The starting design is an antibody Fv modelled against a rhodanese domain-containing protein from Cylindrotheca closterium.

Target: MPFASIEDIKTSLENPNTVILDVRTTPEIRMSGKIEVEGHKWYQCACGPFSRDLRLNTDAWDKNAGVIVHCRSGHRSSAAKKILEGRGFENVLDGGGYSKLKKSLGLSEK

Starting design: VH: EVQLQQSGAELVKPGASVKLSCTASGFPRTRNIYHWVKQRPEQGLEWIGRIFTFFDFTKYDPKFQGKATITADTSSNAAYLQLSSLTSEDTAVYFCARGSESLEYWGQGTLVTVSS VL: DIVLTQSPASLAVSLGQRATISCRASESSPSYNHNYLHWYQQKPGQPPKLLIYRTSNLQSGIPTRFSGSGSRTDFTLTINPVEADDVATYYCQQVHNSIWAFGGGTKLEIK

Structure prediction before any mutation:
Amino acid sequence: MPFASIEDIKTSLENPNTVILDVRTTPEIRMSGKIEVEGHKWYQCACGPFSRDLRLNTDAWDKNAGVIVHCRSGHRSSAAKKILEGRGFENVLDGGGYSKLKKSLGLSEK
Amino acid sequence: EVQLQQSGAELVKPGASVKLSCTASGFPRTRNIYHWVKQRPEQGLEWIGRIFTFFDFTKYDPKFQGKATITADTSSNAAYLQLSSLTSEDTAVYFCARGSESLEYWGQGTLVTVSS
Amino acid sequence: DIVLTQSPASLAVSLGQRATISCRASESSPSYNHNYLHWYQQKPGQPPKLLIYRTSNLQSGIPTRFSGSGSRTDFTLTINPVEADDVATYYCQQVHNSIWAFGGGTKLEIK
């Protein structure tokens, strides 16, 4: 199961309507921090690697806007991507794990 | 209030290079998408490429690979277009513009004339 | 490679009448983000100006006599009624695979 390339993620972030969805737990986020990109909405909704639904109401979201989903290591984000695609989202990118994604976007330690 | 101000007209010889500038005012310094667009005399618009300054992330139309180089300087809130190995086909007005999916803001254009 | 084909290349319309300009995207272009198409007006000696974004949304400050419609590969700009200030060249634009493309342009003249 491939993660989206960093080029695809950066291209999606050119559109200000692209949202970032973190599917880690609140304690994980408190410990590590979050990936926030200026000009983009950030959402959190914990899920497991075998979840069949998200406890997040996306009915008002633009189904054609990008969604970059990530978790700690990439397994939960794969499940979240499938759920969102099932809701009709056409531009869902699996950003994989938090640490690698943050580093690839140039956001870590600097 | 919101403006893209471009550098002045250039008269250059074939084989030379030129660097055009575009300075933004009324925009944040860190999150801009600057585009460059070519318009030859009495011709249509050709997209050259763009830079997304947040990630220093460039993209070019394949026709301009090797011809054009787009850079930005966030400290001066400016973008640049360098054109290399100039020929008469490069004689055009070059516009800078800003936008993420459409071009809402445009500079006044810079005429480059390549003449021996 | 997306190609945007505008028709007609030029038209002359009497004041007060309707002008209709077509833009067709090539069928080889895949759909990205709803195939949004944008329209620009360029008057002589000026940079282009955005008129319509995302196919049918009127840009702020643009008169309501401009409208856009279409879907997939076929898009239309309508000017009704045409006024003298509308003498210009009109361009469509779309993004495909992160590459931006413009149509070839349509010159509007008053008859």
């Amino acid at each position: 199961m491939p993660f989206a390339s960093i080029e695809d993620i950066k291209t999606s972030l050119e559109n200000p309507n692209t949202v970032i969805l973190d599917v880690r737990t609140t304690p994980e986020i408190r410990m590590s921090g979050k990936i926030e990109v200026e000009g983009h909405k950030w959402y959190q909704c914990a899920c497991g690697p075998f979840s069949r639904d998200l406890r997040l109401n996306t009915d008002a979201w633009d189904k054609n806007a990008g969604v970059i989903v990530h978790c700690r290591s990439g397994h939960r984000s794969s499940a979240a991507k499938k759920i969102l695609e099932g809701r009709g989202f056409e531009n869902v990118l699996d950003g994989g794990g938090y640490s690698k994604l943050k580093k690839s976007l140039g956001l870590s330690e600097k | 209030e919101v403006q893209l101000q471009q550098s002045g007209a250039e008269l250059v010889k074939p084989g030379a290079s030129v660097k055009l500038s575009c300075t933004a005012s009324g925009f944040p310094r860190t999150r801009n998408i600057y585009h460059w667009v070519k318009q030859r005399p009495e011709q249509g618009l050709e997209w050259i490429g763009r830079i997304f300054t947040f990630f220093d992330f460039t993209k070019y139309d394949p026709k301009f690979q090797g011809k054009a180089t787009i850079t930005a300087d966030t400290s001066s809130n400016a973008a640049y277009l360098q054109l290399s190995s100039l020929t008469s086909e490069d004689t055009a007005v070059y516009f800078c513009a800003r936008g993420s999916e459409s071009l809402e803001y445009w500079g006044q254009g810079t005429l480059v004339t390549v003449s021996s | 490679d997306i190609v945007l084909t505008q028709s007609p290349a030029s038209l002359a319309v009497s004041l007060g009448q309707r002008a209709t300009i077509s833009c067709r995207a090539s069928e080889s272009s895949p759909s990205y983000n709803h195939n949004y198409l944008h329209w620009y007006q360029q008057k002589p000696g000026q940079p282009p100006k955005l008129l319509i974004y995302r196919t049918s949304n009127l840009q702020s400050g643009i008169p309501t006599r401009f409208s856009g419609s279409g879907s997939r590969t076929d898009f239309t700009l309508t000017i009704n009624p045409v006024e003298a200030d509308d003498v210009a060249t009109y361009y469509c634009q779309q993004v495909h695979n992160s590459i931006w493309a413009f149509g070839g342009g349509t010159k509007l003249e008053i008859k």

Binder residues carry H: or L: for heavy or light chain, target residues have no prefix, and numbering is sequential along each chain. The heavy chain makes most of the contact. H:Ile33, H:Arg50, H:Phe52, H:Phe55 and H:Phe57 cover the target helix from Glu7 to Glu14, while H:Thr30, H:Arg31 and H:Phe54 reach the loop from Val37 to His40. On the light chain, L:His34 rests against Asn64. All structures and binding outcomes here are computed, not measured.

## Mutant 1

H:Asn32, which has no steady contact, goes to Asp, as does H:Phe57, which packs against Glu7, Lys10 and Thr11. The modelled complex suggests much looser binding than for the starting design. No reliable pose emerges, so any explanation is tentative, but trading a ring for a charge near Glu7 may hurt here.

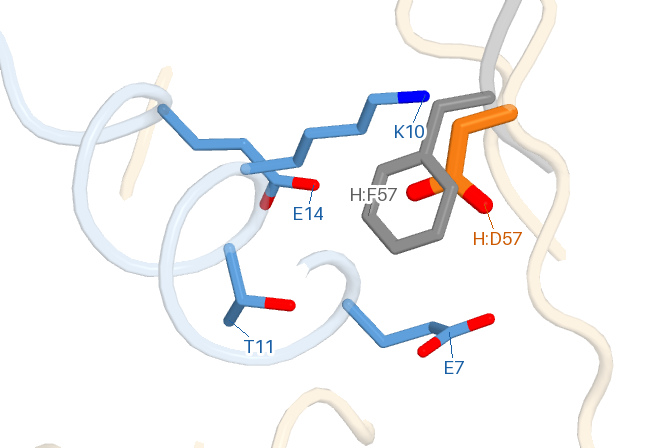
H:Phe57 to Asp overlaid on the earlier pose, with the old side chain gray, the new one orange, and target Glu7, Lys10, Thr11 and Glu14 blue. In every panel, a dashed line is a polar contact in that particular model; the text goes by what most predictions agree on, which may be fewer bonds.

## Mutant 2

H:Arg31 goes to Lys and H:Phe54 to Leu. The arginine hydrogen-bonds to His40 and the backbones of Leu13 and Glu38, and the phenylalanine touches Val37. Predicted binding is down against the start. The pose is uncertain, though lysine plausibly cannot reproduce arginine's spread of hydrogen bonds.

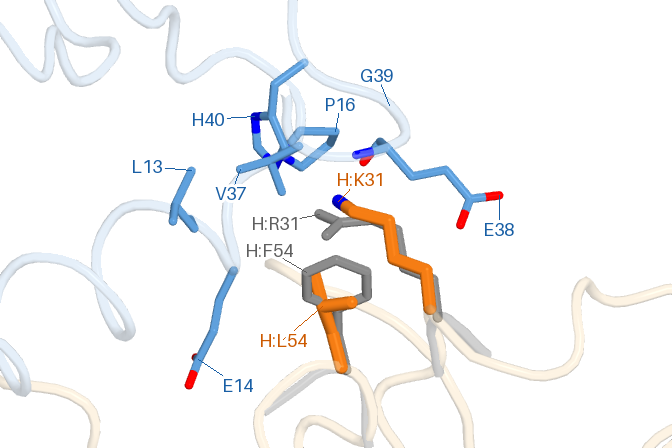
H:Arg31 to Lys and H:Phe54 to Leu, near Leu13, Val37, Glu38 and His40.

## Mutant 3

The substitutions are H:Phe52 to Thr, H:Phe57 to Met, H:Ser100 to Thr and L:Arg54 to Gln. Both rings lie on the helix, H:Phe52 against Leu13 and Glu14, while the other two residues only graze the target. Modelled binding seems far weaker than at the start. There is no dependable pose, but removing two rings together may leave too little packing.

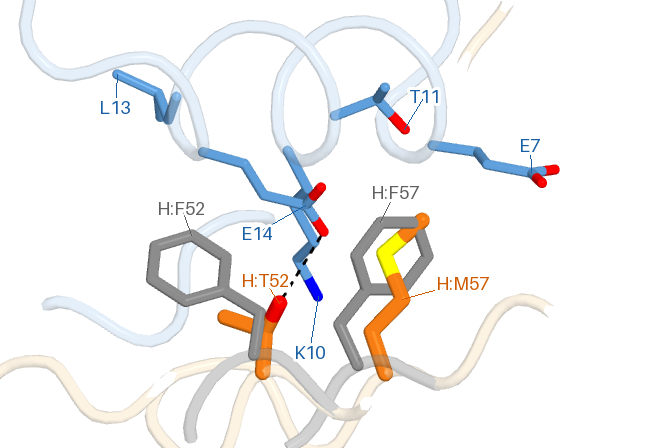
H:Phe57 to Met and H:Phe52 to Thr, beside Glu7, Lys10, Leu13 and Glu14.

## Mutant 4

H:Glu101, which brushes Asn15, goes to Leu, and L:Asn33, which brushes Asn64 and Asn91, goes to Phe. According to the prediction, this mutant binds better than the start, and it becomes the best design so far.

In a shifted pose, H:Leu101 packs against Thr11, Glu14 and Asn15, and L:Phe33 against Asp8, Thr11 and Ser12. H:Lys59 gains a salt bridge to Glu7. Covering more of the helix and removing a negative charge near Glu14 could both help.

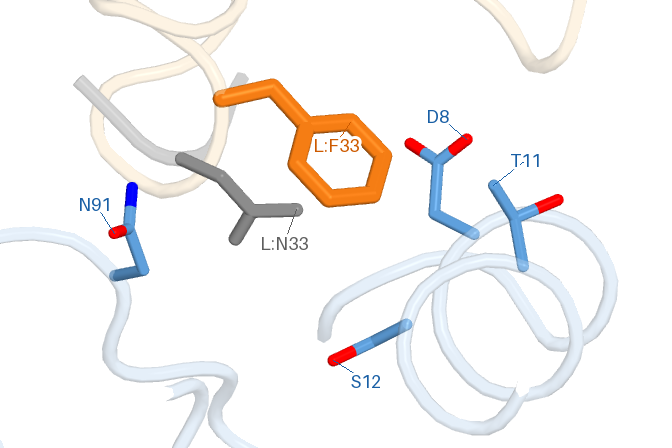
L:Asn33 to Phe, with the old binder overlaid on the new pose, near Asp8, Thr11, Ser12 and Asn91.

## Mutant 5

H:Thr30 goes to Lys, L:Tyr32 to Asn and L:Trp100 to Arg. The threonine skims Glu38, the tyrosine contacts Ala4, Asp8, Asn91 and Leu93, and the tryptophan covers Thr11 and Glu14. The model suggests tighter binding than for mutant 4, so all three are carried forward.

The pose moves again. L:Arg100 forms a salt bridge with Glu14, L:Asn32 hydrogen-bonds to the Glu90 backbone, and H:Lys30 makes no steady contact. H:Ser100 now bonds to Glu14, and L:Phe33 reaches Asn91 and Leu93. Better pairing of Glu14's charge is a plausible contributor.

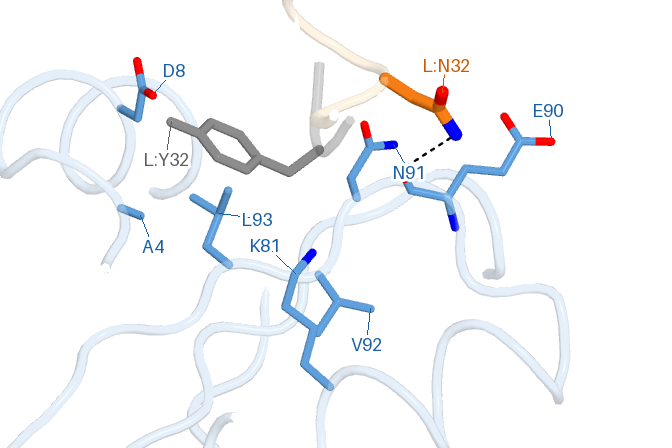
L:Tyr32 to Asn, among Ala4, Asp8, Glu90, Asn91 and Leu93.

## Mutant 6

H:Phe55 goes to Tyr, H:Ser100 to Ile, H:Leu101 to Met and L:Asn32 to Asp. The originals respectively pack against Val37, bond to Glu14, graze the helix and bond to the Glu90 backbone. Computed binding falls far below mutant 5. No convincing pose appears, but isoleucine has no hydroxyl for Glu14, and aspartate may repel Glu90.

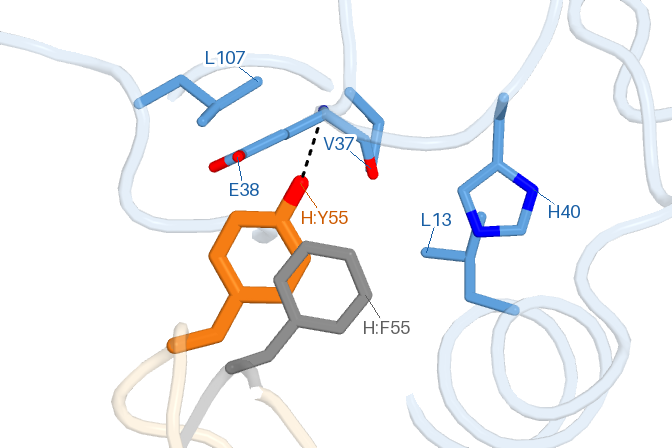
H:Phe55 to Tyr, near Leu13, Val37, Glu38 and His40.

## Mutant 7

H:Arg31 goes to Ile, L:Phe33 to Leu and L:Ser98 to Tyr. The arginine contacts Leu13, Pro16 and His40, the ring spans Asp8, Thr11, Asn91 and Leu93, and the serine bonds to Glu7 and Thr11. Predicted binding looks much weaker than for mutant 5.

With the pose displaced, H:Ile31 merely packs against Val37 and Glu38, and L:Leu33 keeps only Asn91. L:Tyr98 bonds to Asp8, apparently too little to offset the lost hydrogen bonds and ring packing.

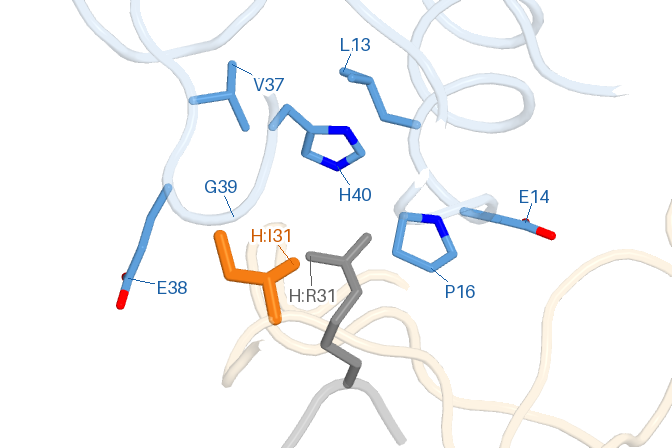
H:Arg31 to Ile, near Leu13, Pro16, Val37, Glu38 and His40.

## Mutant 8

H:Arg29 goes to Ser and L:Pro30 to Lys, neither having a steady contact. H:Phe54, now against Glu38, goes to Leu, and L:Ser98, bonded to Glu7 and Thr11, goes to Gly. This mutant is predicted to bind better than mutant 5 and becomes the best design so far.

H:Ser29 and L:Lys30 stay clear of the target, H:Leu54 and L:Gly98 only graze it, and H:Phe55 picks up Glu38. These contacts do not explain the gain. H:Leu54 is tolerated here, which points suspicion in mutant 2 toward H:Lys31.

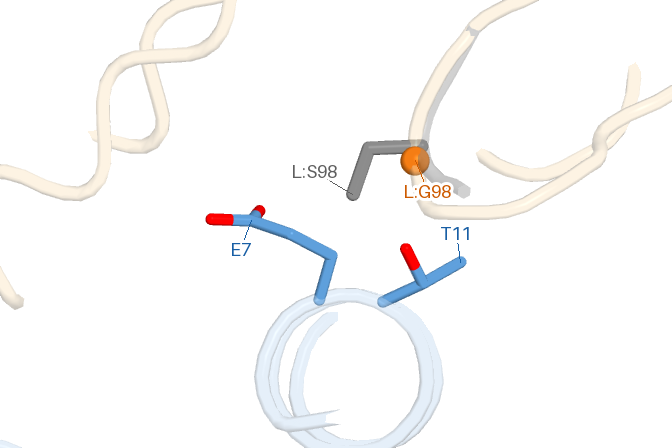
L:Ser98 to Gly, beside Glu7 and Thr11.

## Mutant 9

H:Phe55 goes to Asn, H:Phe57 to Tyr, H:Ser100 to Asp and L:Phe33 to Leu. The heavy-chain rings cover Val37 and Glu38, and Lys10 and Leu13, respectively. The serine bonds to Glu14, and the light-chain ring links the helix to Asn91 and Leu93. Modelling suggests far looser binding than for mutant 8. Without a trustworthy pose, lost packing and an aspartate facing Glu14 are only suspects.

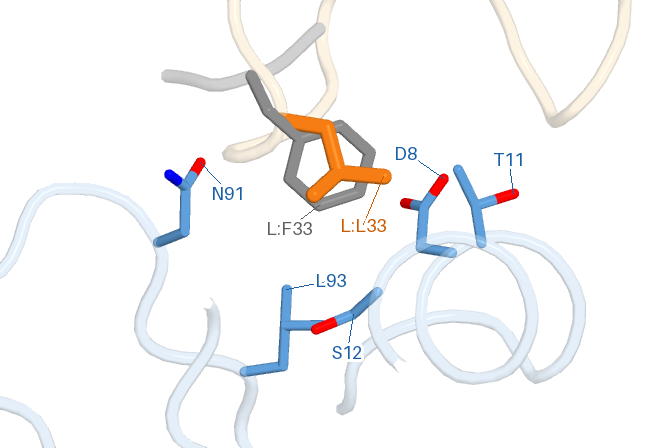
L:Phe33 to Leu, near Asp8, Thr11, Asn91 and Leu93.

## Mutant 10

H:Leu103, with no steady contact, goes to Phe, and L:Ser31, which skims Asn91, goes to Gly. Predicted binding is about flat, so mutant 8 stays. Neither new residue engages the target. L:Asn32 gains bonds to Asp8 and Asn91, perhaps balancing the loss of H:Ser100's bond to Glu14.

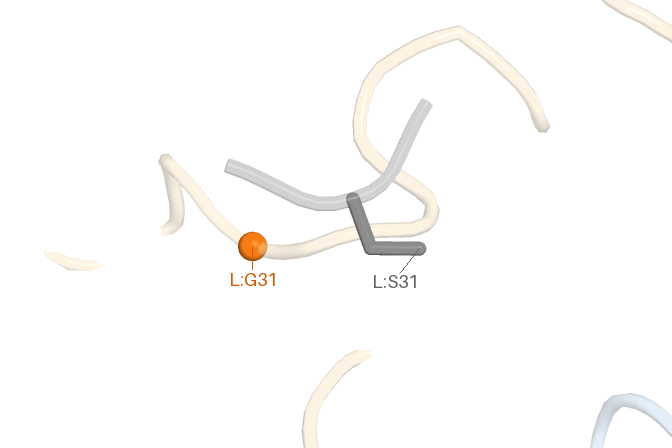
L:Ser31 to Gly, with the old binder overlaid on the new pose and no target residue close enough to draw.

## Mutant 11

H:Phe57 goes to Asp, L:Tyr36 to Asp and L:Val95 to Asn. The phenylalanine lies against Lys10 and Leu13, the tyrosine bonds to Glu90 and Asn91, and the valine brushes Thr11. Computed binding seems level with mutant 8, which is retained.

The pose shifts, with H:Asp57 still touching Lys10, L:Asp36 losing contact and L:Asn95 grazing Glu14. H:Phe55 moves onto Lys10, Leu13 and Leu105, possibly standing in for the missing ring. Given mutant 1, tolerance of H:Asp57 appears to depend on its surroundings.

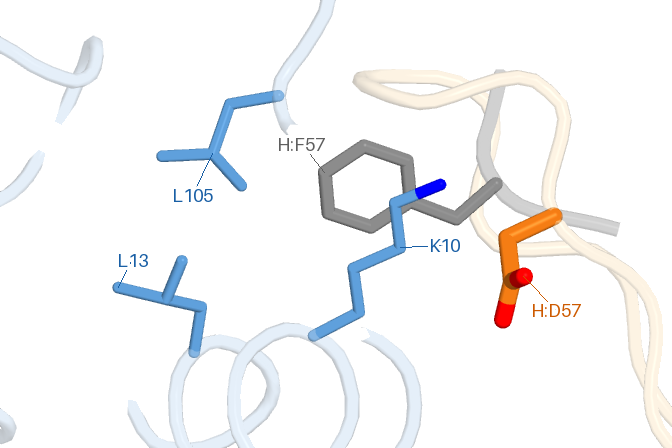
H:Phe57 to Asp, near Lys10, Leu13 and Leu105.

## Mutant 12

H:Arg50, salt-bridged to Glu14, goes to Lys, and H:Phe57, against Lys10 and Leu13, goes to Tyr. The prediction has this mutant binding worse than mutant 8.

Lysine keeps the salt bridge, and tyrosine bonds to Glu7 but gives up Leu13. H:Phe55 leaves Val37 and Glu38 for the helix, and H:Ser100 releases Glu14. Similar changes appear in mutants 10 and 11 without a penalty, so the cause is unclear.

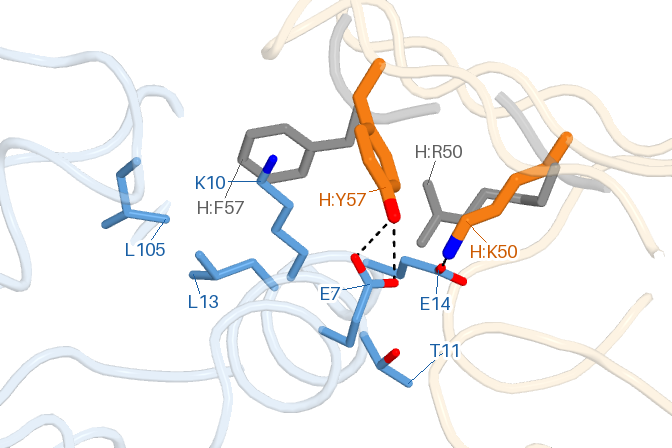
H:Phe57 to Tyr and H:Arg50 to Lys, beside Glu7, Lys10, Leu13 and Glu14.

## Mutant 13

H:Arg31 goes to Ile, L:Asn32 to Tyr and L:Arg54 to Asn. The originals contact Leu13, Pro16 and His40, then Glu90, then Asn64. The modelled complex indicates much looser binding than for mutant 8.

L:Tyr32 packs against Ala4, Asp8, Val92 and Leu93, but H:Ile31 only brushes Glu38 and L:Asn54 loses contact. As in mutant 7, losing H:Arg31's hydrogen bonds is a likely cost.

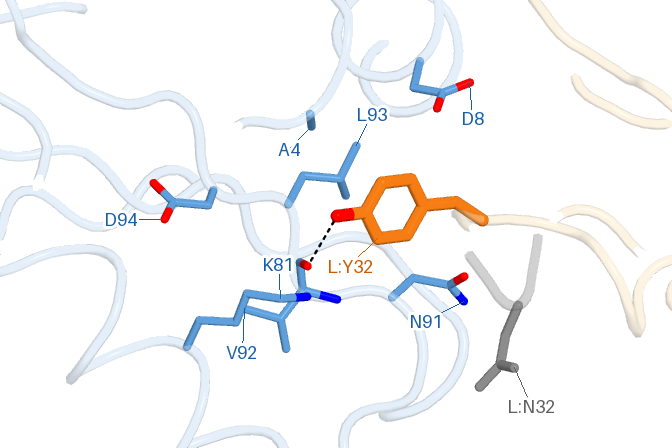
L:Asn32 to Tyr, with the old binder overlaid on the new pose, near Ala4, Asp8, Val92 and Leu93.

## Mutant 14

H:Arg31 and L:Phe33, with their contacts as before, both go to His. L:His34, bonded to Asp8, and L:Asn97, bonded to Ser5, both go to Lys. Predicted binding is far down on mutant 8. The pose shifts and all four new residues only skim the target, suggesting that both chains lose their footholds.

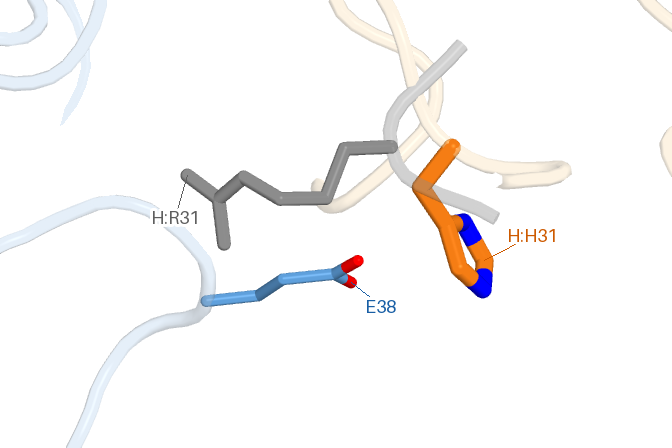
H:Arg31 to His, with the old binder overlaid on the new pose, near Glu38.

## Mutant 15

H:Ile33 goes to Phe, H:Leu54 to Asp and L:Tyr36 to Phe. The isoleucine packs against Glu14, the leucine grazes Glu38, and the tyrosine bonds to Glu90 and Asn91. Modelled binding appears much weaker than for mutant 8, with no reliable pose. Crowding at Glu14 or repulsion from Glu38 seems likelier than the missing hydroxyl, since mutant 11 tolerates losing those bonds.

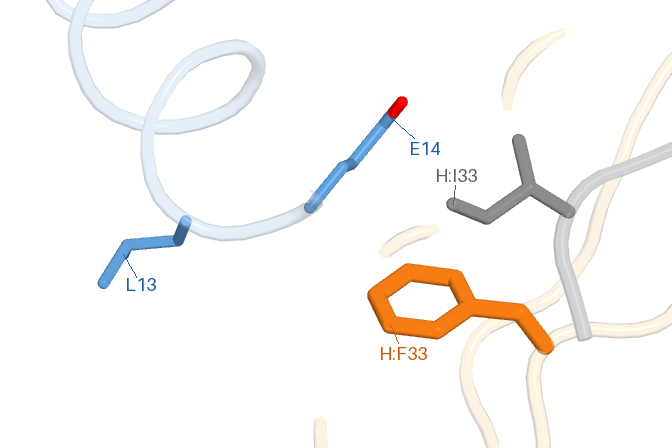
H:Ile33 to Phe, beside Leu13 and Glu14.

## What this target wants

The overall best is mutant 8, which also carries the substitutions of mutants 4 and 5. Its modelled interface is confident, and it is predicted to bind far better than the start.

Final design: VH: EVQLQQSGAELVKPGASVKLSCTASGFPSKRNIYHWVKQRPEQGLEWIGRIFTLFDFTKYDPKFQGKATITADTSSNAAYLQLSSLTSEDTAVYFCARGSLSLEYWGQGTLVTVSS VL: DIVLTQSPASLAVSLGQRATISCRASESSKSNFHNYLHWYQQKPGQPPKLLIYRTSNLQSGIPTRFSGSGSRTDFTLTINPVEADDVATYYCQQVHNGIRAFGGGTKLEIK

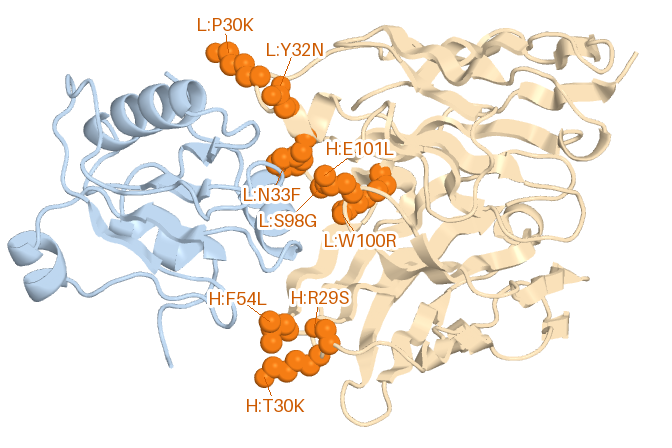
The final complex, with the target pale blue, the binder pale orange and side chains that differ from the start as orange spheres.

No substitution is tested alone, so individual roles remain inferences. The predictions favor surrounding Glu14 with positive charges at H:50 and L:100, a small hydrogen-bond donor at H:100 and compact packing at H:33. They favor arginine at H:31, reaching His40 and the Leu13 backbone, and phenylalanine at L:33, spanning the helix, Asn91 and Leu93. Every mutant that gives up either is predicted to bind worse.

Phenylalanines at H:52 and H:55 appear to suit Leu13 and Val37, while H:57 is more context-dependent. Polar residues at L:32, L:34 and L:97 supply hydrogen bonds to the Glu90 backbone, Asp8 and Ser5. The predictions argue against stripping several rings at once, adding bulk beside Glu14, or placing acidic side chains next to Glu14, Glu38 or Glu90.